Nanobody replacements at a surface of MutS

The target is the DNA mismatch repair protein MutS from Acidobacteriota, or possibly one domain of it.

Target sequence: MTENNENAEVNEFEPIEIEITDTIDLHAFAPQDVKALVKIYLEEAYKKGFKMVRIIHGKGIGVQREIVKKILRETTFVKSFRTADELTGGGSGATIVYFDSDS

Starting nanobody sequence: EVQLVESGGGLVQPGGSLRLSCAASGRTDGVFMSGWFRQAPGKGRELVASISSSGSSTYYPDSVEGRFTISRDNAKRMVYLQMNSLRAEDTAVYYCAAISILRGGSVQYYWGQGTQVTVSS

A model of the two together, with the target as the first chain:
């Protein structure tokens, strides 16, 4: 018995809840919106227990990428971050964020 | 779909206070965060406060930090903006927004129709 969701008795189709995920795509947003979205997203993702998240800001040297990096440097629960560069997708258009892994 | 209705706008003297309310209806179970935006005549829209659906995380730009406070009451499906120490430059139409993050990371905004705030002696 190895079904992923056998925790509860589910007898009928339930609507799929939209929840925070380990990825946020910011490439279409104005710089002022990017700050709010990133700050709230990081706090909520960390609170939810994610160890790692991906922030998509687009390719090239963009204003969004620099805003994201500045916020990451200022966020105390962020352990490190790096450019997505391999098969993880996004390449230079995305930043991978690692949170402090504590207990 | 989410439907948002703002209220609480009006005329207030400089230094005064106002509390805006945003009532949400419809399918709010997908909303990740809510916010208040404002738009003054001839200017672009700007964010003035945001709050996560849980209420545990907030954000304010420098222009209103310390003067504006966002809060929410999830049982009543309400989001509030307390505005203190109001200044003439706070005059704008204020919009409530609900924001969802969909699978794949895409962001979706829903907007109310706005409520006017005028700060004038």
């Amino acid at each position: 018995m190895t079904e992923n969701n056998e925790n509860a008795e589910v007898n009928e189709f339930e609507p799929i809840e939209i929840e925070i995920t380990d990825t946020i795509d910011l490439h279409a947003f104005a710089p002022q919106d990017v700050k709010a979205l990133v700050k709230i997203y990081l706090e909520e993702a960390y609170k939810k227990g994610f160890k790692m998240v991906r922030i998509i800001h687009g390719k090239g040297i963009g204003v969004q990428r620099e805003i994201v990096k500045k916020i990451l440097r200022e966020t105390t629960f962020v352990k490190s971050f790096r450019t997505a560069d391999e098969l993880t997708g996004g390449g230079s258009g995305a930043t991978i964020v690692y949170f402090d892994s504590d207990s | 779909e989410v439907q948002l209705v703002e209220s609480g706008g009006g005329l207030v003297q400089p230094g005064g206070s106002l509390r805006l309310s945003c009532a949400a209806s419809g399918r709010t179970d997908g909303v990740f965060m809510s916010g208040w935006f404002r738009q003054a005549p001839g200017k672009g829209r700007e964010l003035v406060a945001s709050i996560s659906s849980s209420g545990s995380s907030t954000y304010y730009p420098d222009s209103v930090e310390g003067r504006f406070t966002i809060s929410r009451d999830n049982a009543k499906r309400m989001v509030y903006l307390q505005m203190n120490s109001l200044r003439a430059e706070d005059t704008a139409v204020y919009y409530c927004a609900a924001i969802s993050i969909l699978r794949g990371g895409s962001v979706q905004y829903y907007w109310g129709q706005g409520t006017q705030v005028t700060v004038s002696s």

The target's site combines a helical face, from D33 to K47, with loops and a strand from E17 to F29. Numbering is sequential along each chain rather than by an antibody scheme, and replacements are always in the binder. All structures and binding effects are computed, not measured, and may be mistaken. Each candidate is made from and compared with the reference, the best design so far.

1. D29 in CDR1 grazes target E17 and I18, while I101 in CDR3 rests against target I24 and Y41. Is D29S+I101N expected to keep, gain or lose binding? It is predicted to gain, and becomes the reference. S29 remains peripheral, but N101 meets target I20 and hydrogen-bonds to target T21 and the backbone of T21 and T23. Binder F32 also reaches target I24. The amide plausibly satisfies exposed polar groups, though neither replacement is tested alone.

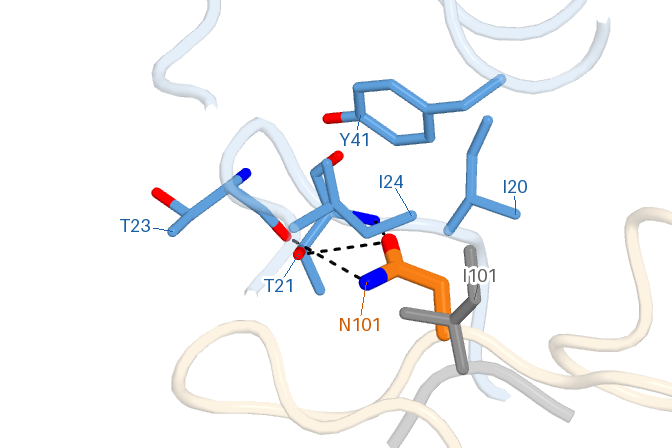
I101N beside target I20, T21, T23, I24 and Y41, with the old side chain gray, the new one orange and target residues blue. These views use one predicted model apiece and draw its polar contacts as dashes; the text counts only contacts that most of the models share.

2. S50 in CDR2 lightly touches target A36 and I40, and L102 in CDR3 brushes target T21. Does S50D+L102F retain, exceed or fall short of the reference's binding? It is predicted to fall far short. No reliable bound arrangement emerges, so contacts cannot explain this, but a carboxylate beside nonpolar residues may be costly.

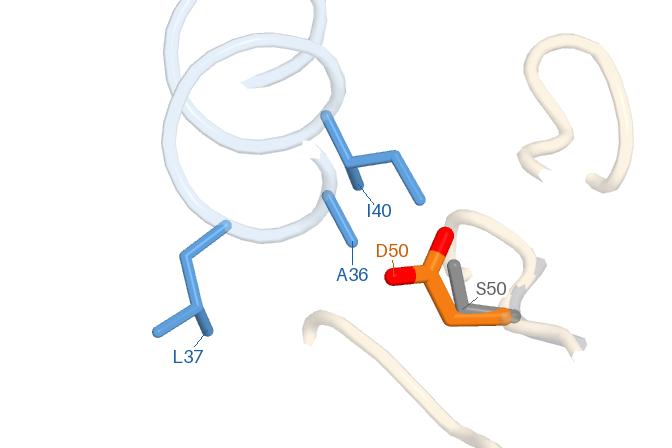
S50D laid onto the reference's pose, near target A36, L37 and I40.

3. F32 in CDR1 nestles among target I20, I24, I40 and Y41, while L102 skims target T21. Is F32T+L102Q harmful or helpful to the modelled complex? Very harmful. Q102 stays marginal, T32 keeps only target I20, and binder N101 loses its bonds to target T21. Threonine is probably too small for this hydrophobic pocket.

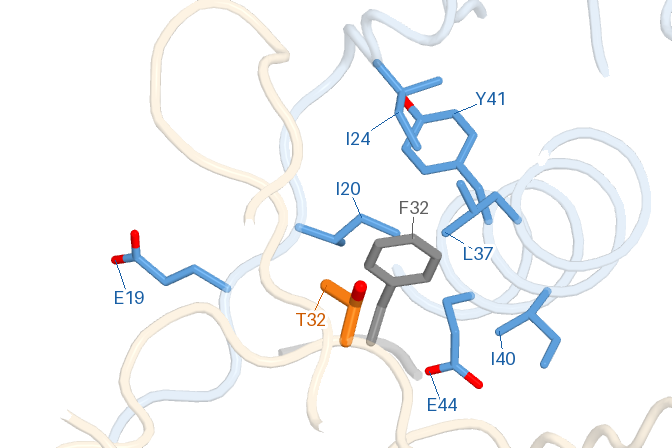
F32T among target I20, I24, I40 and Y41.

4. G30 in CDR1 shares a backbone hydrogen bond with target I18, and F32 fills the pocket. Should G30I+F32K keep, gain or lose binding? A large loss is predicted, with no dependable placement of the binder. Burying lysine's charge is a plausible cause, although branching at position 30 could also strain the loop.

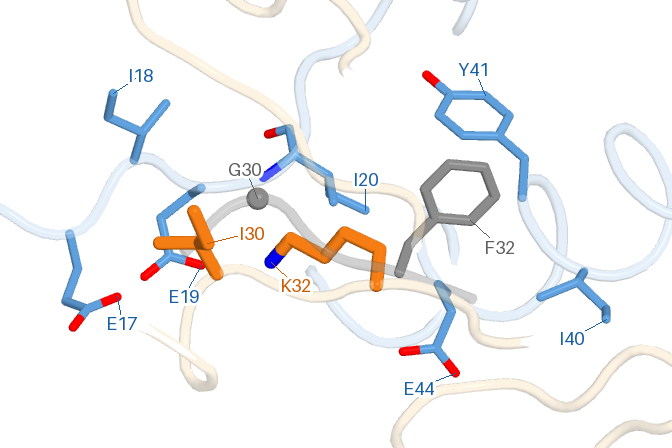
G30I+F32K laid onto the reference's pose, near target I18, I20, I40 and Y41.

5. F32L+V107T changes the pocket residue and a CDR3 valine lying against target I24 and F29. Does its predicted binding match, surpass or trail the reference's? It trails. L32 loses target I24 and picks up target E44, while T107 keeps its neighbors and hydrogen-bonds to the target D25 backbone. That bond may not repay a less complete hydrophobic fit.

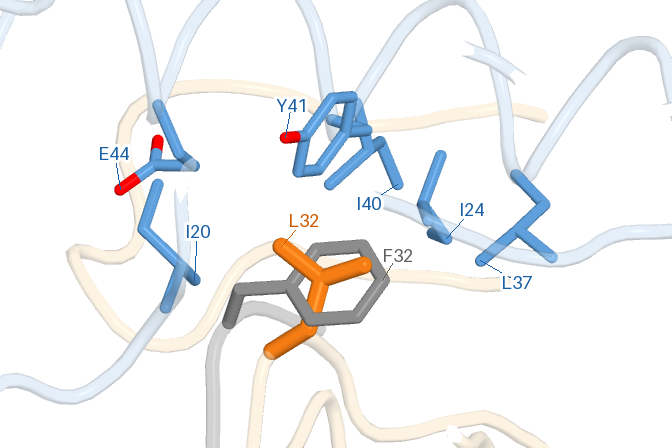
F32L among target I20, I24, I40, Y41 and E44.

6. Y59 in CDR2 leans on target K35 and A36, and L102 just reaches target T21. Does Y59H+L102I help or harm the computed complex? It harms it. I102 remains marginal, and H59 keeps only target A36. The smaller ring probably covers less of the helix.

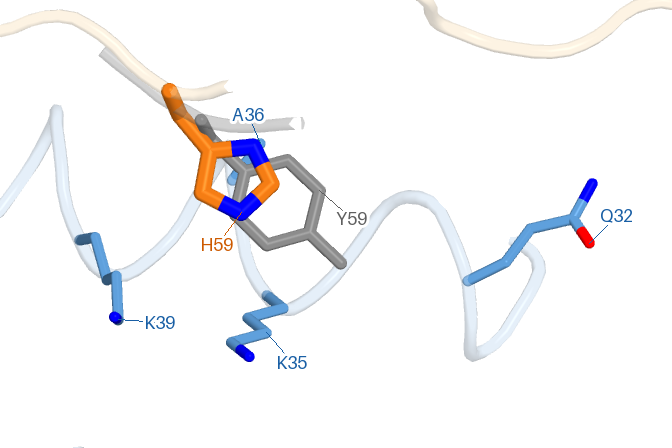
Y59H beside target K35, A36 and K39.

7. S54 in CDR2 hydrogen-bonds to target E44 and K47, while L102 grazes target T21. Is S54V+L102Y expected to keep, gain or lose binding? It likely keeps it, and the reference stays. Y102 adds little, and the bonds from binder positions 54 and 56 to target K47 disappear. Backbone bonds from binder S53, V54 and G55 to target E44 may compensate.

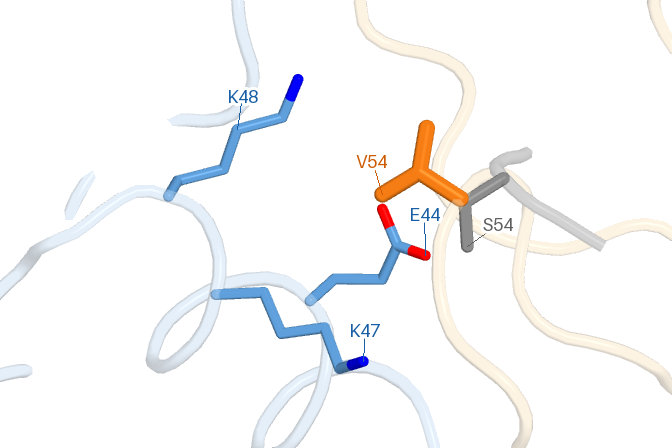
S54V beside target E44, K47 and K48.

8. S50 skims target A36 and I40, and Y109 in CDR3 lies against target F29. Does S50T+Y109D retain, exceed or fall short of the reference's predicted binding? It falls short. T50 touches as lightly as before, while D109 has no lasting contact. Lost aromatic packing is the likelier cause.

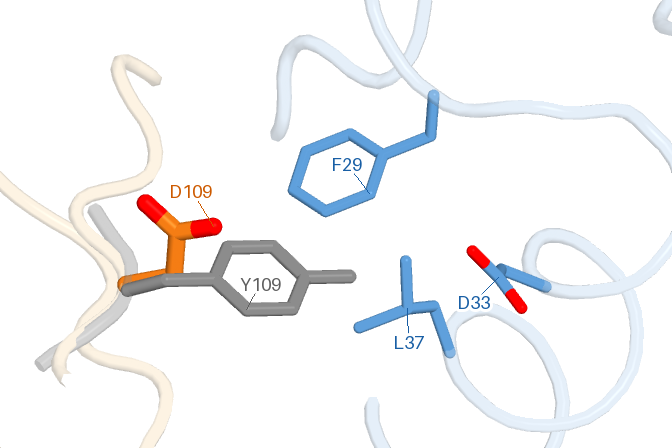
Y109D near target F29, D33 and L37.

9. G30 bonds to the backbone of target I18, and L102 brushes target T21. Is G30R+L102F harmful or helpful to the modelled complex? Helpful, and this candidate becomes the reference. R30 lies along target E19, forming a salt bridge and a hydrogen bond to its backbone, and binder S29 also pairs with that backbone. F102 only grazes target T21 and T23, so the E19 network seems the better explanation, though the replacements are not separated.

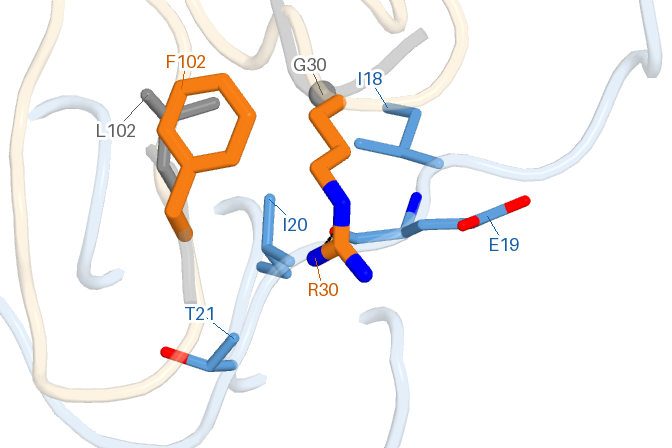
G30R+L102F beside target I18, E19, I20 and T21.

10. In CDR3, S106 has no stable partner, while V107 sits against target I24 and F29. Should S106R+V107D keep, gain or lose binding? A large loss is predicted. R106 finds no partner either. D107 bonds to the target D25 backbone but gives up target I24, and binder F32 loses target I20. An acid probably suits this hydrophobic patch poorly, especially beside another aspartate.

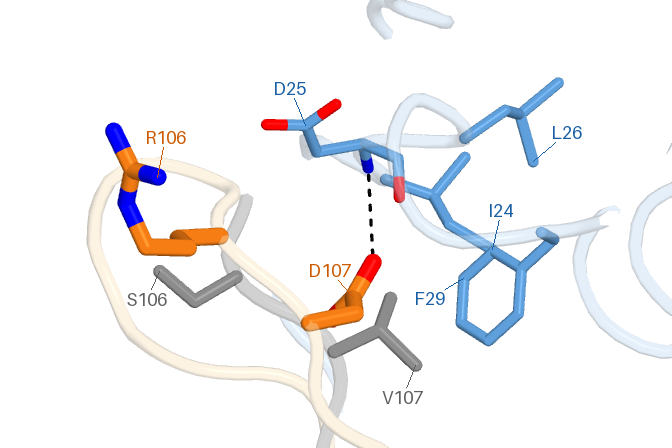
S106R+V107D near target I24, D25, L26 and F29.

11. S29 pairs with the target E19 backbone, and F102 skims target T21 and T23. Does S29E+F102P match, surpass or trail the reference in computed binding? It trails. E29 keeps the backbone bond but brings its negative charge close to target E19, while P102 brushes only target T21. Repulsion is a likely cause, and proline may also constrain CDR3.

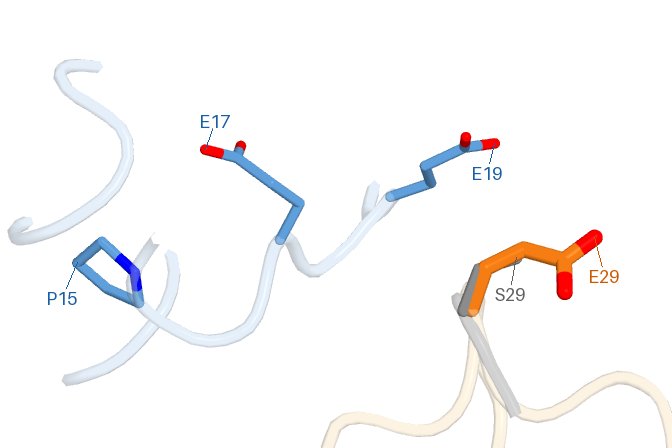
S29E beside target P15, E17 and E19.

12. S29 holds target E19, and S57 in CDR2 rests on target E43. Does S29I+S57Q help or harm the predicted complex? It harms it greatly. Q57 keeps its contact, but I29 merely grazes target I16 and E17, and both binder positions 29 and 30 lose their bonds to the target E19 backbone. The branched side chain may disrupt the pairing of these loops.

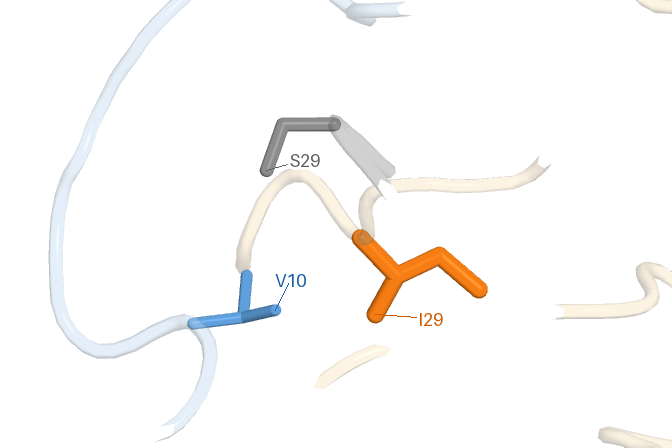
S29I with target V10, the old binder laid onto the new pose.

13. Y59 covers target K35 and A36, and G105 in CDR3 shares a backbone hydrogen bond with target D25. Is Y59R+G105K expected to keep, gain or lose binding? It likely loses a great deal. No trustworthy pose shows why, but arginine might repel the target's lysines, and the loop may need glycine's flexibility.

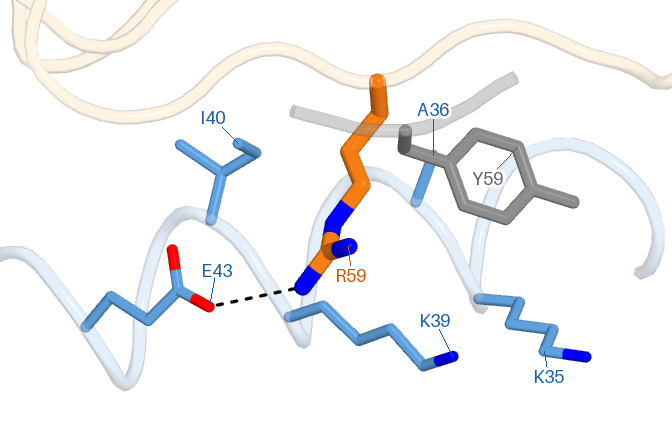
Y59R near target K35, A36 and K39.

14. In CDR2, S50 lightly touches target A36 and I40, and T58 just reaches target K39. Does S50P+T58P retain, exceed or fall short of the reference's predicted binding? It roughly retains it, and is not carried forward. P50 presses against target A36, and P58 against target K39 and I40. These gains may be offset as binder S56 and S57 release target K47 and E43.

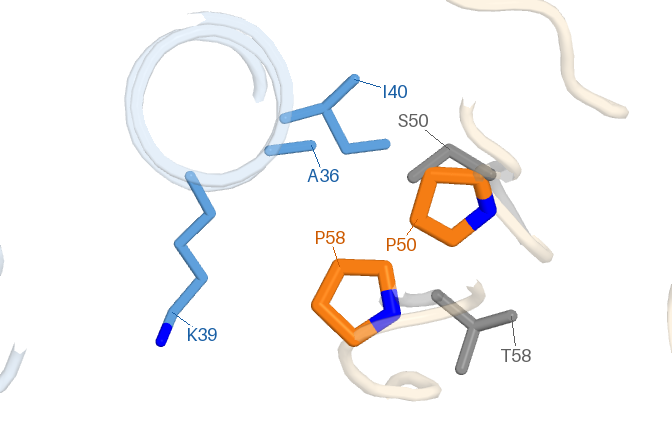
S50P+T58P beside target A36, K39 and I40.

15. In CDR1, T28 makes no lasting contact, while M33 fits against target A36, L37 and I40. Is T28H+M33W harmful or helpful to the modelled complex? Very harmful, and no convincing arrangement is found. Rigid tryptophan may be too bulky where flexible methionine fits, though that is not shown directly.

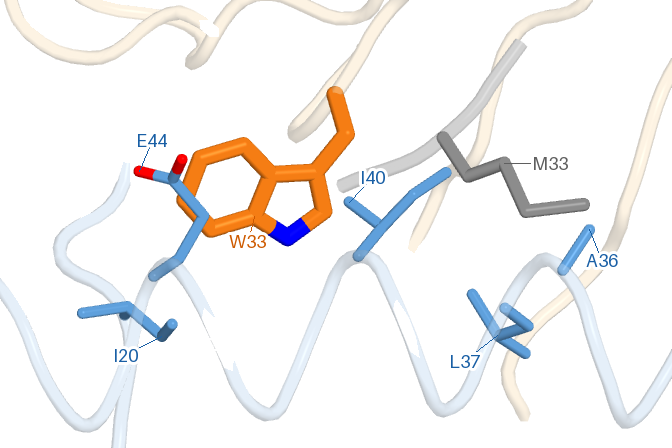
M33W near target A36, L37 and I40.

16. R30 forms a salt bridge with target E19, and V107 contacts target I24 and F29. Should R30N+V107T keep, gain or lose binding? A loss is predicted. N30 only brushes target I18, while T107 again bonds to the target D25 backbone. The missing salt bridge probably matters, but threonine's polarity may contribute too.

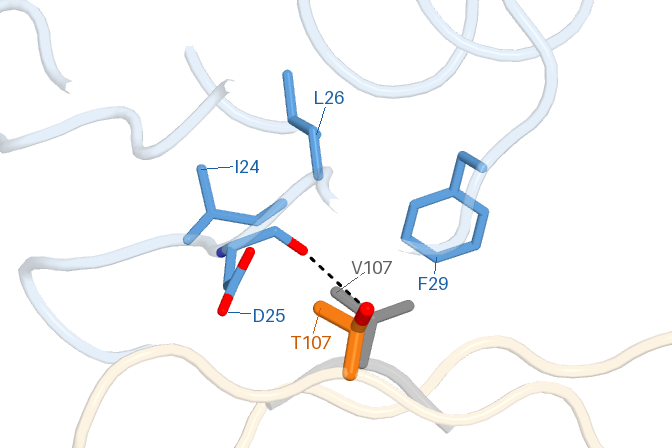
V107T beside target I24, D25, L26 and F29.

17. I51 in CDR2 grazes target I40, and Y59 lies over target K35 and A36. Does I51F+Y59R match, surpass or trail the reference in computed binding? It trails by far, with no reliable structure to inspect. Arginine near target lysines is again suspect, although the larger F51 could distort CDR2.

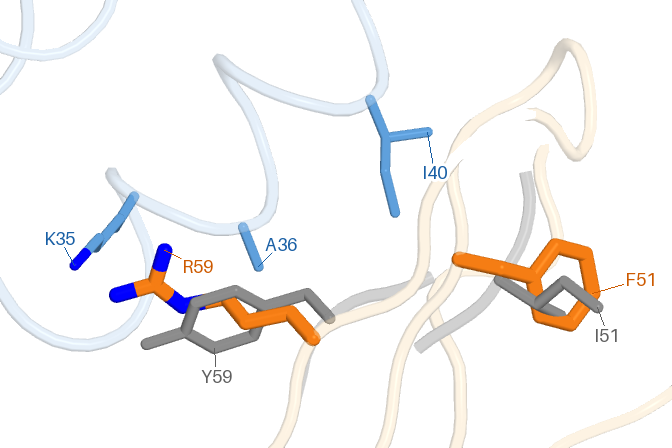
I51F+Y59R laid onto the reference's pose, near target K35, A36 and I40.

18. S56 in CDR2 hydrogen-bonds to target K47, and R103 in CDR3 skims target T21. Does S56T+R103G help or harm the predicted complex? Neither; it is roughly neutral, and the reference stays. T56 preserves the bond, G103 remains peripheral, and binder S57 gains a bond to target K39. Keeping the hydroxyl while removing a little-used side chain presumably costs little.

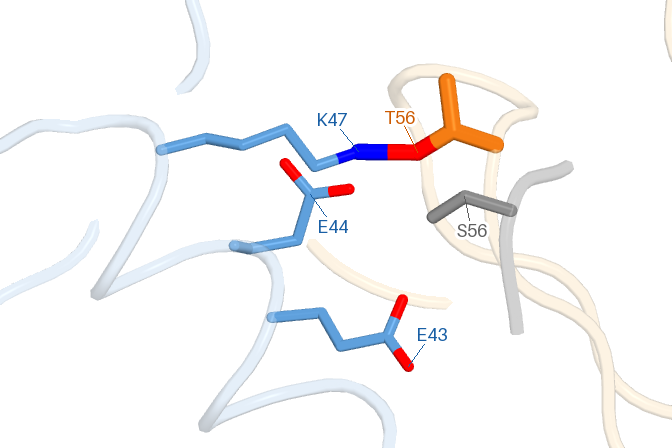
S56T beside target E43, E44 and K47.

The best design is candidate 9, which carries D29S+G30R+I101N+L102F. It is predicted to bind far better than the starting nanobody, with moderate confidence in the modelled interface.

Final sequence: EVQLVESGGGLVQPGGSLRLSCAASGRTSRVFMSGWFRQAPGKGRELVASISSSGSSTYYPDSVEGRFTISRDNAKRMVYLQMNSLRAEDTAVYYCAAISNFRGGSVQYYWGQGTQVTVSS

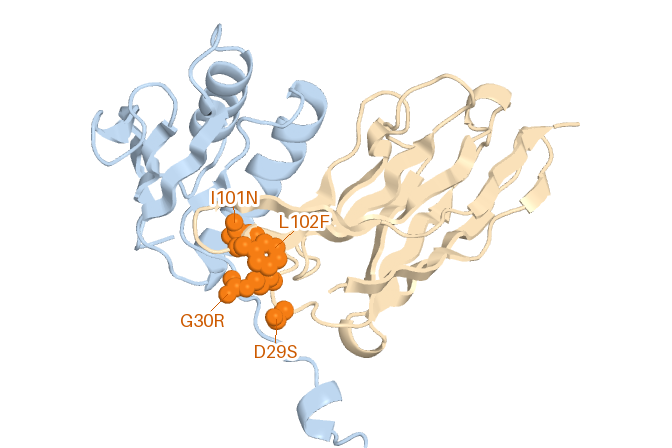
The final complex, with the target pale blue, the binder pale orange and side chains that differ from the start as orange spheres.

The predictions favor a hydrophobic center with well-matched polar edges. At the center, binder F32 supplies an aromatic ring for target I20, I24, I40 and Y41, and flexible M33 fits the helix. Binder V107 and Y109 cover target F29, while Y59 covers target K35 and A36.

At the edges, the predictions favor a small S29 and a positive R30 facing target E19, an amide at binder 101 for target T21 and T23, and G105 pairing with the target D25 backbone. CDR2 hydroxyls meet target E44 and K47, although that region tolerates some change.

Candidates are predicted to fare worse when they shrink the binder's aromatic contacts, put charge against hydrophobic patches, enlarge position 33, place arginine at 59, or give position 29 an acidic or branched side chain. Because every candidate pairs two replacements, each of these preferences remains an inference.